The binder covers a surface of a LytTR family transcriptional regulator from Emticicia that combines a strand, a neighbouring helix and several loops, including the C-terminal tail. It is a 66-residue minibinder that lies against this surface mainly through its first helix, with help from its third.

Target sequence: MNNELLITIDKHLTIRSSQILMLKADINYTHIVMEDGSSVLSSRTLGIFERRLFNQSFFRPNRSVIINLNYIVDFQQEASTIRMENDESITISRRRVKGFLKKSRNISYTNKDLSW

Starting binder sequence: QNFSDSFYIKARYYMRVARKYVKKYGKSPEKVKKLMEYLREEAGKYFSEDELKEFLDEVREQIAAQ

In silico complex, binder last:
Amino acid sequence: MNNELLITIDKHLTIRSSQILMLKADINYTHIVMEDGSSVLSSRTLGIFERRLFNQSFFRPNRSVIINLNYIVDFQQEASTIRMENDESITISRRRVKGFLKKSRNISYTNKDLSW
Amino acid sequence: QNFSDSFYIKARYYMRVARKYVKKYGKSPEKVKKLMEYLREEAGKYFSEDELKEFLDEVREQIAAQ
Repeated sequence: MNNELLITIDKHLTIRSSQILMLKADINYTHIVMEDGSSVLSSRTLGIFERRLFNQSFFRPNRSVIINLNYIVDFQQEASTIRMENDESITISRRRVKGFLKKSRNISYTNKDLSW
Repeated sequence: QNFSDSFYIKARYYMRVARKYVKKYGKSPEKVKKLMEYLREEAGKYFSEDELKEFLDEVREQIAAQ
């Protein structure tokens, strides 16, 4: 599950999935927010990225965003709010909470794939 | 073995904090001691006694494996 995936944005740009903090829908484009604060625009839709990242540490909490579960700071279930390391708050749809918790639990904090 | 859902989210976050610390400052005994004191204090606010012990043991194990 936590294997790093190489994602090609175009012929000349490849990024590692571990570098992605979140992906945001922008009309017909996807805004890829990187963990270092930079961002990349892709002409591919959020749905395409959701399928490509299926076996990675990502989850789609609502129609607007896909988040990297490794970059969550906090989850306040009563407010249905996920806080990301860049201080953004993400609302999770009520029907998706169970799946979110299940996938989040399965992404071990002991994961040896993450570099020290 | 069945810790709370919030434990797994917070443990993953604080493991990232630990990882960044070691990457920046190294893993000399003095640096590791300061890191462990920080984690016990800050992450411990959210964990039961058993959860905290498990988390801190894992941090030490991962540092030792480097």

All structures and binding effects described here are computed predictions, and none has been measured. Each trial makes one or more replacements in the binder and is compared with the reference, the best design up to that point.

Trial 1 makes Ile9Leu + Gln62Lys in the starting binder, and predicted affinity decreases. In the reference, Ile9 rests against target Phe75 and Phe100, while Gln62 hydrogen-bonds to target Trp116 and the Thr110 backbone. The variant cannot be placed reliably on the target, so its contacts are unknown, and neither replacement can be blamed alone.

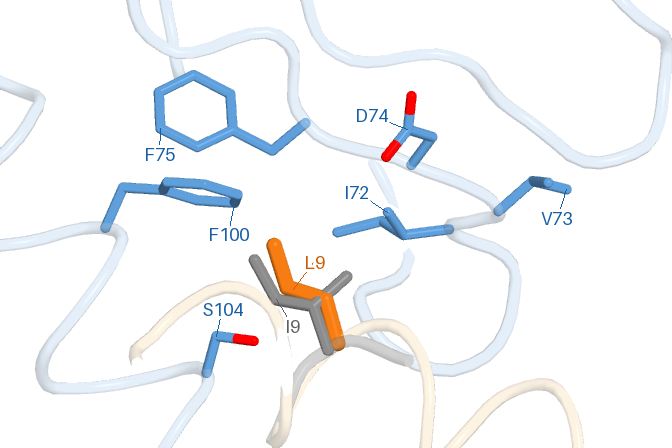
Ile9Leu near target Phe75 and Phe100, with the old side chain gray, the new one orange and target residues blue. Dashes in these pictures mark polar contacts in a single prediction; only those that persist from model to model count as bonds in the text.

In trial 2, Ile9Leu + Tyr13Arg is predicted to weaken binding greatly. Besides altering position 9, the pair removes an aromatic ring that lies against target Val73 and Glu85. Disturbed packing is a plausible cause, but there is again no dependable model of the complex.

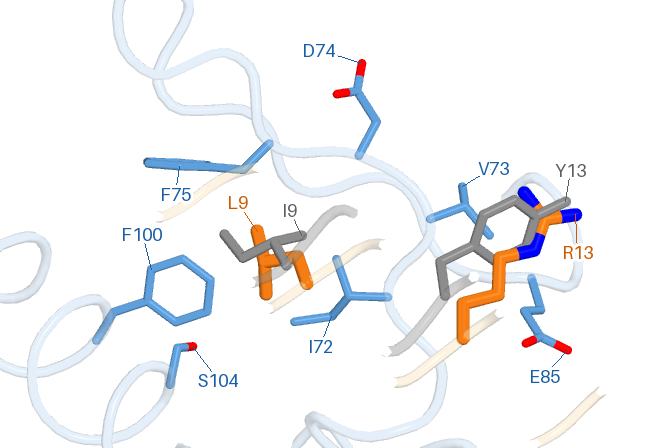
Ile9Leu + Tyr13Arg with target Val73, Phe75, Glu85 and Phe100.

With Tyr13His + Arg16Leu in trial 3, the modelled interaction gets much stronger. His13 keeps the contact with target Val73 and adds a hydrogen bond to Glu85. Leu16 gives up arginine's salt bridge to target Glu85 but packs against both that residue and Tyr71. The backbone of binder Phe3 also gains a hydrogen bond to target Arg105. Smaller side chains may fit this patch better, though their separate contributions are unknown. This variant becomes the reference.

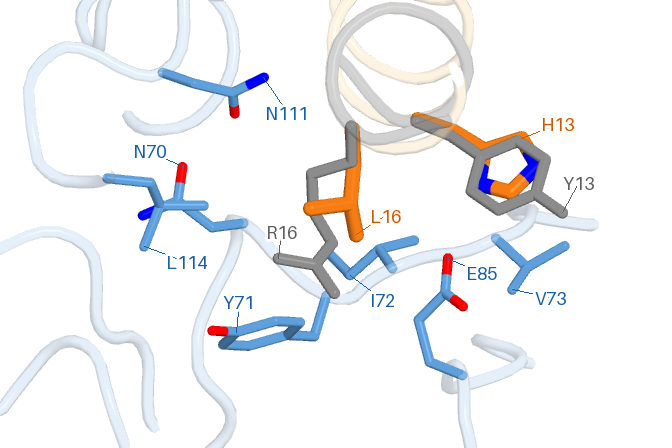
Tyr13His + Arg16Leu beside target Tyr71, Val73 and Glu85.

Trial 4 introduces Tyr8Arg, and predicted affinity decreases. Tyr8 lies against target Arg105. Arginine keeps that contact but brings two positive charges together, so repulsion is the likely cost. The bond from binder Phe3 to Arg105 is also lost.

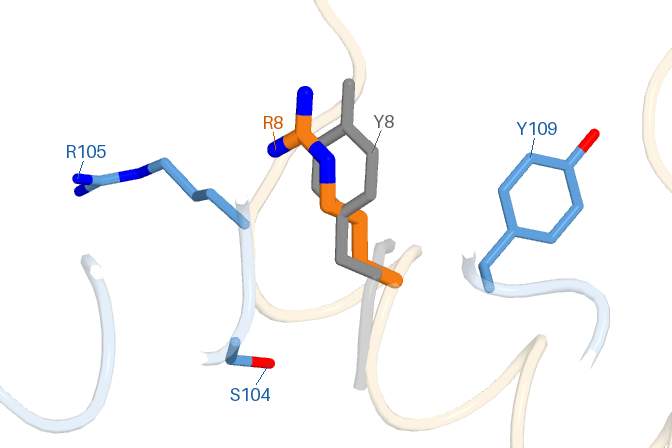
Tyr8Arg with target Ser104, Arg105 and Tyr109.

Gln62Lys alone, in trial 5, leaves predicted affinity essentially unchanged. Either side chain reaches from the third helix to touch target Trp116. This tolerance suggests that Ile9Leu is the costly part of trial 1, although the reference differs between the two trials.

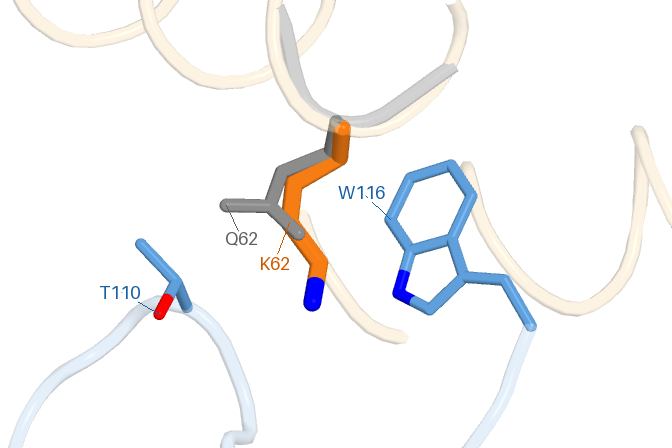
Gln62Lys next to target Thr110 and Trp116.

Trial 6 combines Leu16Arg + Arg19Lys, and the modelled interaction gets weaker. Arg16 regains its salt bridge with target Glu85 and bonds to the Asn70 backbone. Position 19 switches its hydrogen bond from the backbone of target Ser115 to that of Asn111, and binder Met15 loses touch with target Thr110. The added polar contacts apparently do not repay what is given up.

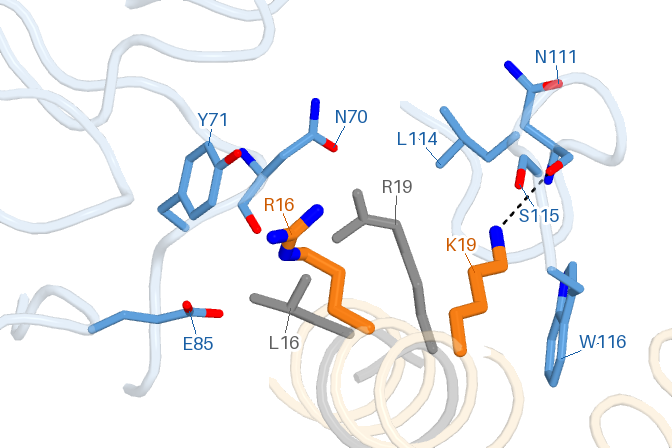
Leu16Arg + Arg19Lys among target Asn70, Glu85, Asn111 and Ser115.

Leu16Arg + Val17Ile, in trial 7, is predicted to weaken binding. Arg16 again pairs with target Glu85, while position 17 makes no lasting target contact with either side chain. The replacement shared with trial 6 suggests that leucine suits position 16 better, perhaps because partly burying a charge is costly, but neither trial isolates it.

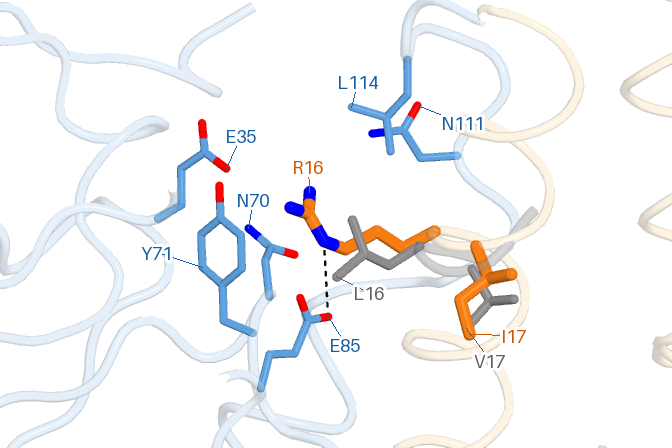
Leu16Arg + Val17Ile with target Glu35, Tyr71 and Glu85.

In trial 8, Asp5Tyr + Glu58Tyr decreases predicted affinity sharply. In the reference, Asp5 forms a salt bridge with target Arg105, and Glu58 lies against target Tyr109 and Thr110. Both acids become bulky, neutral rings. The variant's binding position is too uncertain to show which matters more.

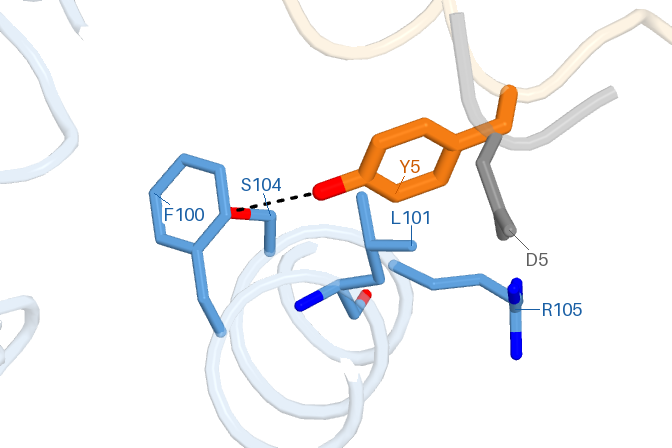
Asp5Tyr near target Phe100, Leu101 and Arg105.

Trial 9 makes His13Asn, and the modelled interaction gets much weaker. Histidine contacts target Val73 and Glu85, whereas asparagine bonds to the backbone of target Leu69 and Ile72. Binder Ile9 parts from target Phe75, and binder Tyr8 from target Arg105. The new bonds may come at the price of a less well seated helix.

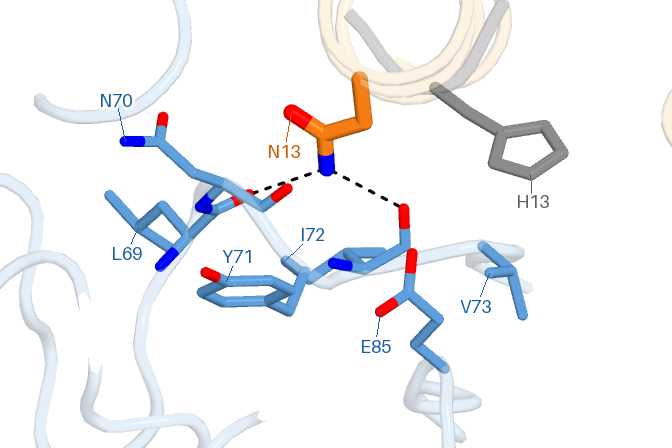
His13Asn beside target Leu69, Ile72, Val73 and Glu85.

Ala11Met + Met15Ser, in trial 10, is predicted to weaken binding greatly. Met15 nestles among target Tyr109, Thr110, Asn111 and Trp116, but serine only grazes Trp116. Position 11 trades its contact with target Tyr109 for one with Ser108. Lost hydrophobic packing at 15, crowding at 11, or both could be responsible.

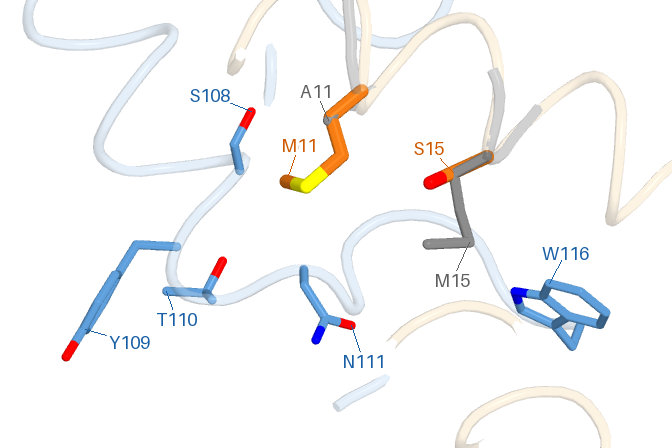
Ala11Met + Met15Ser with target Ser108, Tyr109 and Trp116.

Trial 11 introduces Lys10Tyr, and predicted affinity increases greatly. Lysine offers a salt bridge to target Asp74. Tyrosine packs against Asp74 and hydrogen-bonds both to it and to the backbone of target Phe75. This closer fit to the strand appears to be worth more than the charge pair, even though binder His13 and Leu16 lose their contacts with target Glu85. The variant becomes the reference, with His13 and Leu16 retained.

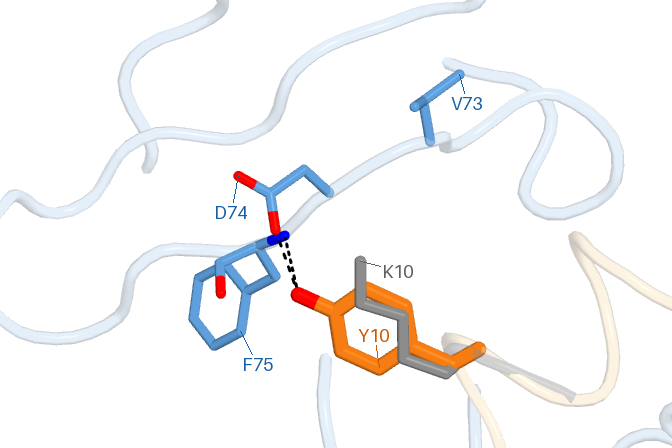
Lys10Tyr against target Val73, Asp74 and Phe75.

With Arg12Gln in trial 12, the modelled interaction gets far weaker. Arg12 lies against target Leu69, Asn70 and Tyr109 and bonds to the backbone of Ser104, Ile107 and Ser108, as well as to the Ser104 side chain. Glutamine keeps only the Leu69 contact, probably lacking the reach and the hydrogen-bond donors to span this site.

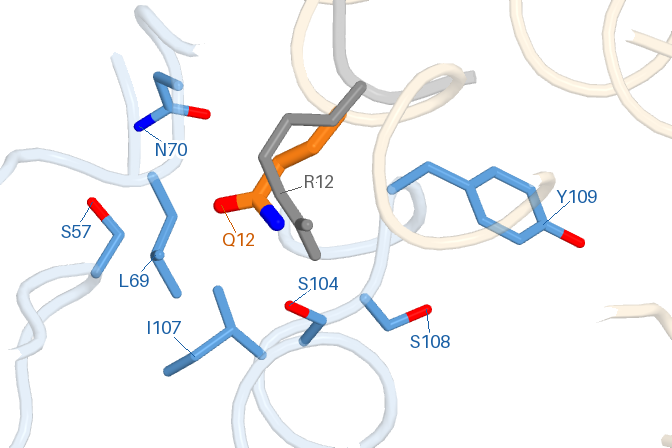
Arg12Gln among target Leu69, Ser104, Ile107 and Ser108.

In trial 13, Tyr10Phe decreases predicted affinity sharply. The ring still touches target Asp74, but the hydrogen bonds to Asp74 and the Phe75 backbone disappear. Because the two side chains differ only by a hydroxyl, that group likely supplies much of tyrosine's advantage.

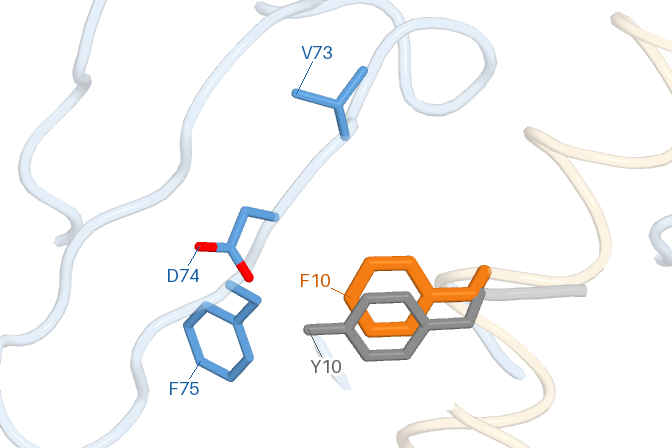
Tyr10Phe beside target Val73, Asp74 and Phe75.

Trial 14 makes Arg19Leu, which is predicted to weaken binding greatly. In this reference, Arg19 rests on target Trp116 and bonds to the backbone of Thr110, Asn111, Leu114 and Ser115. Leucine preserves the tryptophan contact but has no polar group with which to hold the tail. Farther away, binder Asp5 loses its salt bridge to target Arg105.

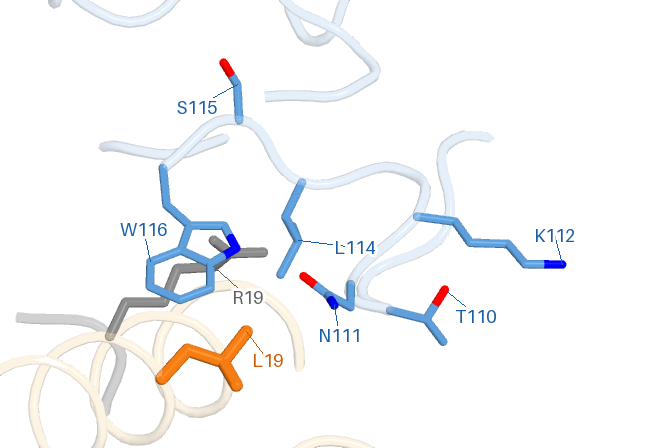
Arg19Leu with target Thr110, Asn111, Leu114, Ser115 and Trp116.

Asp5Tyr is made alone in trial 15, and the modelled interaction gets much weaker. Tyrosine touches target Leu101 and Arg105 but cannot reproduce the salt bridge with Arg105, which suggests that the negative charge matters here. This replacement could be enough to explain trial 8, leaving the effect of Glu58Tyr unresolved.

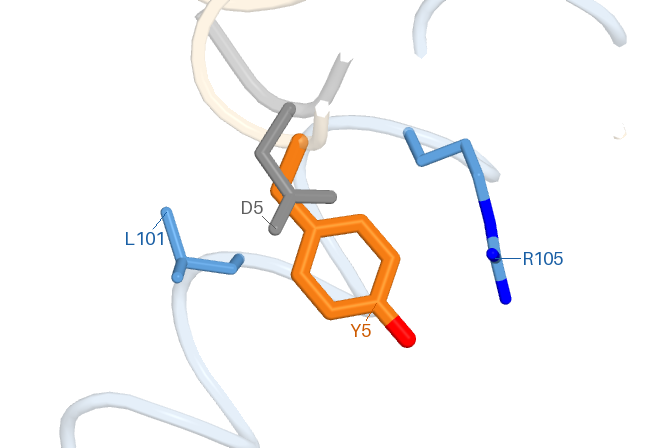
Asp5Tyr next to target Leu101 and Arg105.

In trial 16, Arg19Met brings a large decrease in predicted affinity. Methionine is long and flexible, yet like leucine it keeps only the contact with target Trp116. A nonpolar chain seems unable to stand in for the hydrogen bonds to the tail.

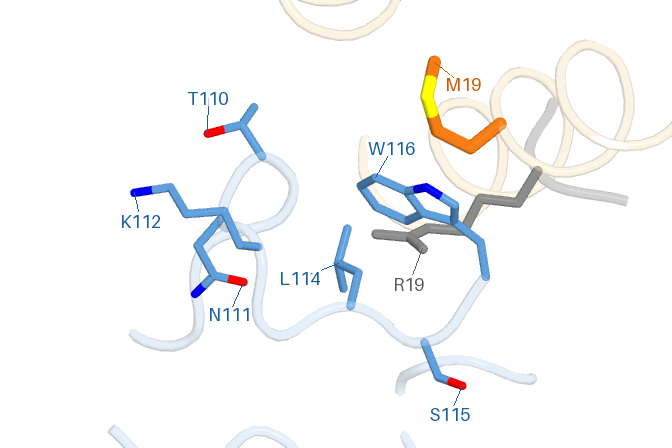
Arg19Met near target Asn111, Leu114, Ser115 and Trp116.

Trial 17 introduces Arg19Lys, and the modelled interaction stays about as strong. Lysine retains the bonds to the backbone of target Thr110, Asn111 and Leu114 and still lies against Trp116. A long, positively charged donor thus appears sufficient, which also points toward Leu16Arg as the liability in trial 6. The reference keeps Arg19.

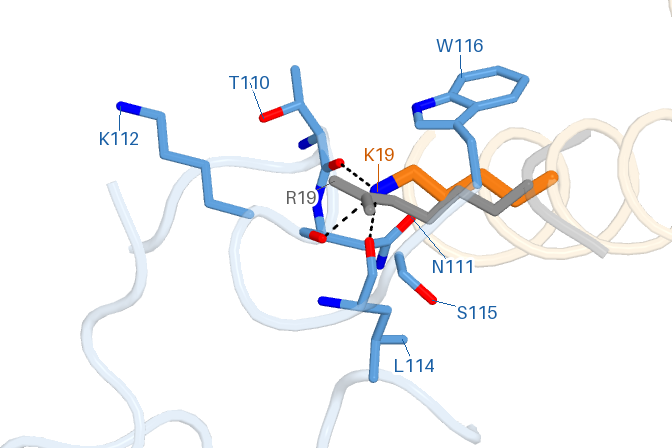
Arg19Lys with target Thr110, Asn111, Leu114 and Trp116.

Leu16Lys + Arg19Gly, in trial 18, is predicted to weaken binding greatly. Lys16 gains a salt bridge with target Glu85 and a bond to the Asn70 backbone, but Gly19 hardly reaches target Ser115 and Trp116. Losing the hold on the tail fits the other results at position 19, and glycine may also loosen the helix, although Lys16 could share the blame.

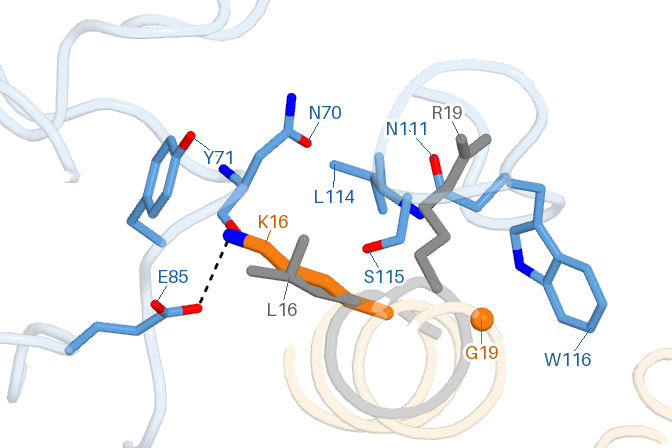
Leu16Lys + Arg19Gly among target Asn70, Glu85, Ser115 and Trp116.

Trial 19 makes Tyr10Arg, and predicted affinity decreases sharply. Arginine forms a salt bridge with target Asp74 but lacks tyrosine's bond to the Phe75 backbone. As with lysine here, complementary charge seems a poor substitute for a well-placed hydroxyl on a ring.

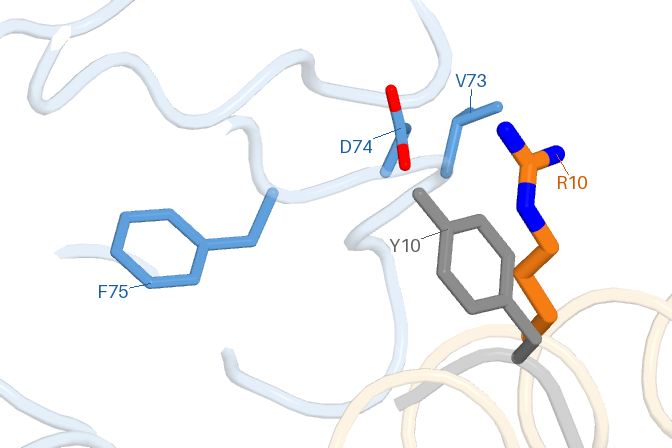
Tyr10Arg against target Val73, Asp74 and Phe75.

The best design of the series is the trial 11 variant, which carries Lys10Tyr + Tyr13His + Arg16Leu and is predicted to bind much more strongly than the starting binder. Its interface is modelled with confidence.

Final binder sequence: QNFSDSFYIYARHYMLVARKYVKKYGKSPEKVKKLMEYLREEAGKYFSEDELKEFLDEVREQIAAQ

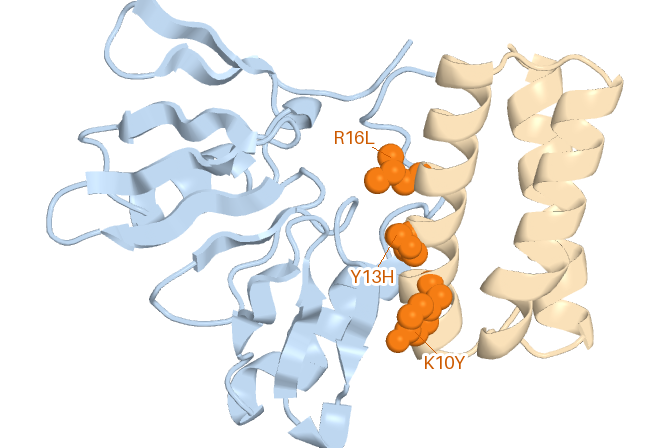
The whole final complex, with the target pale blue, the binder pale orange and side chains that differ from the start as orange spheres.

Against this target, the predictions favor a helix whose side chains hydrogen-bond to exposed target backbone. Binder position 10 does best with tyrosine, which reaches target Asp74 and Phe75, and much worse with phenylalanine, lysine or arginine. Position 12 favors arginine for the target backbone between Ser104 and Ser108. Position 19 takes arginine or lysine to hold the target's tail, and nonpolar side chains fare poorly there. Aspartate at position 5 supplies a favored charge pair with target Arg105.

Around these anchors, the favored binder packs Ile9 against target Phe75 and Phe100, Tyr8 against target Arg105, and Ala11 and Met15 against the tail, although positions 9, 11 and 15 are changed only in combinations. His13 and Leu16 are the preferred pair over target Val73 and Tyr71, while binder position 62 accepts glutamine or lysine. The predictions argue against a positive charge at position 8, asparagine at 13, and trading close packing or backbone hydrogen bonds for a salt bridge to target Asp74 or Glu85.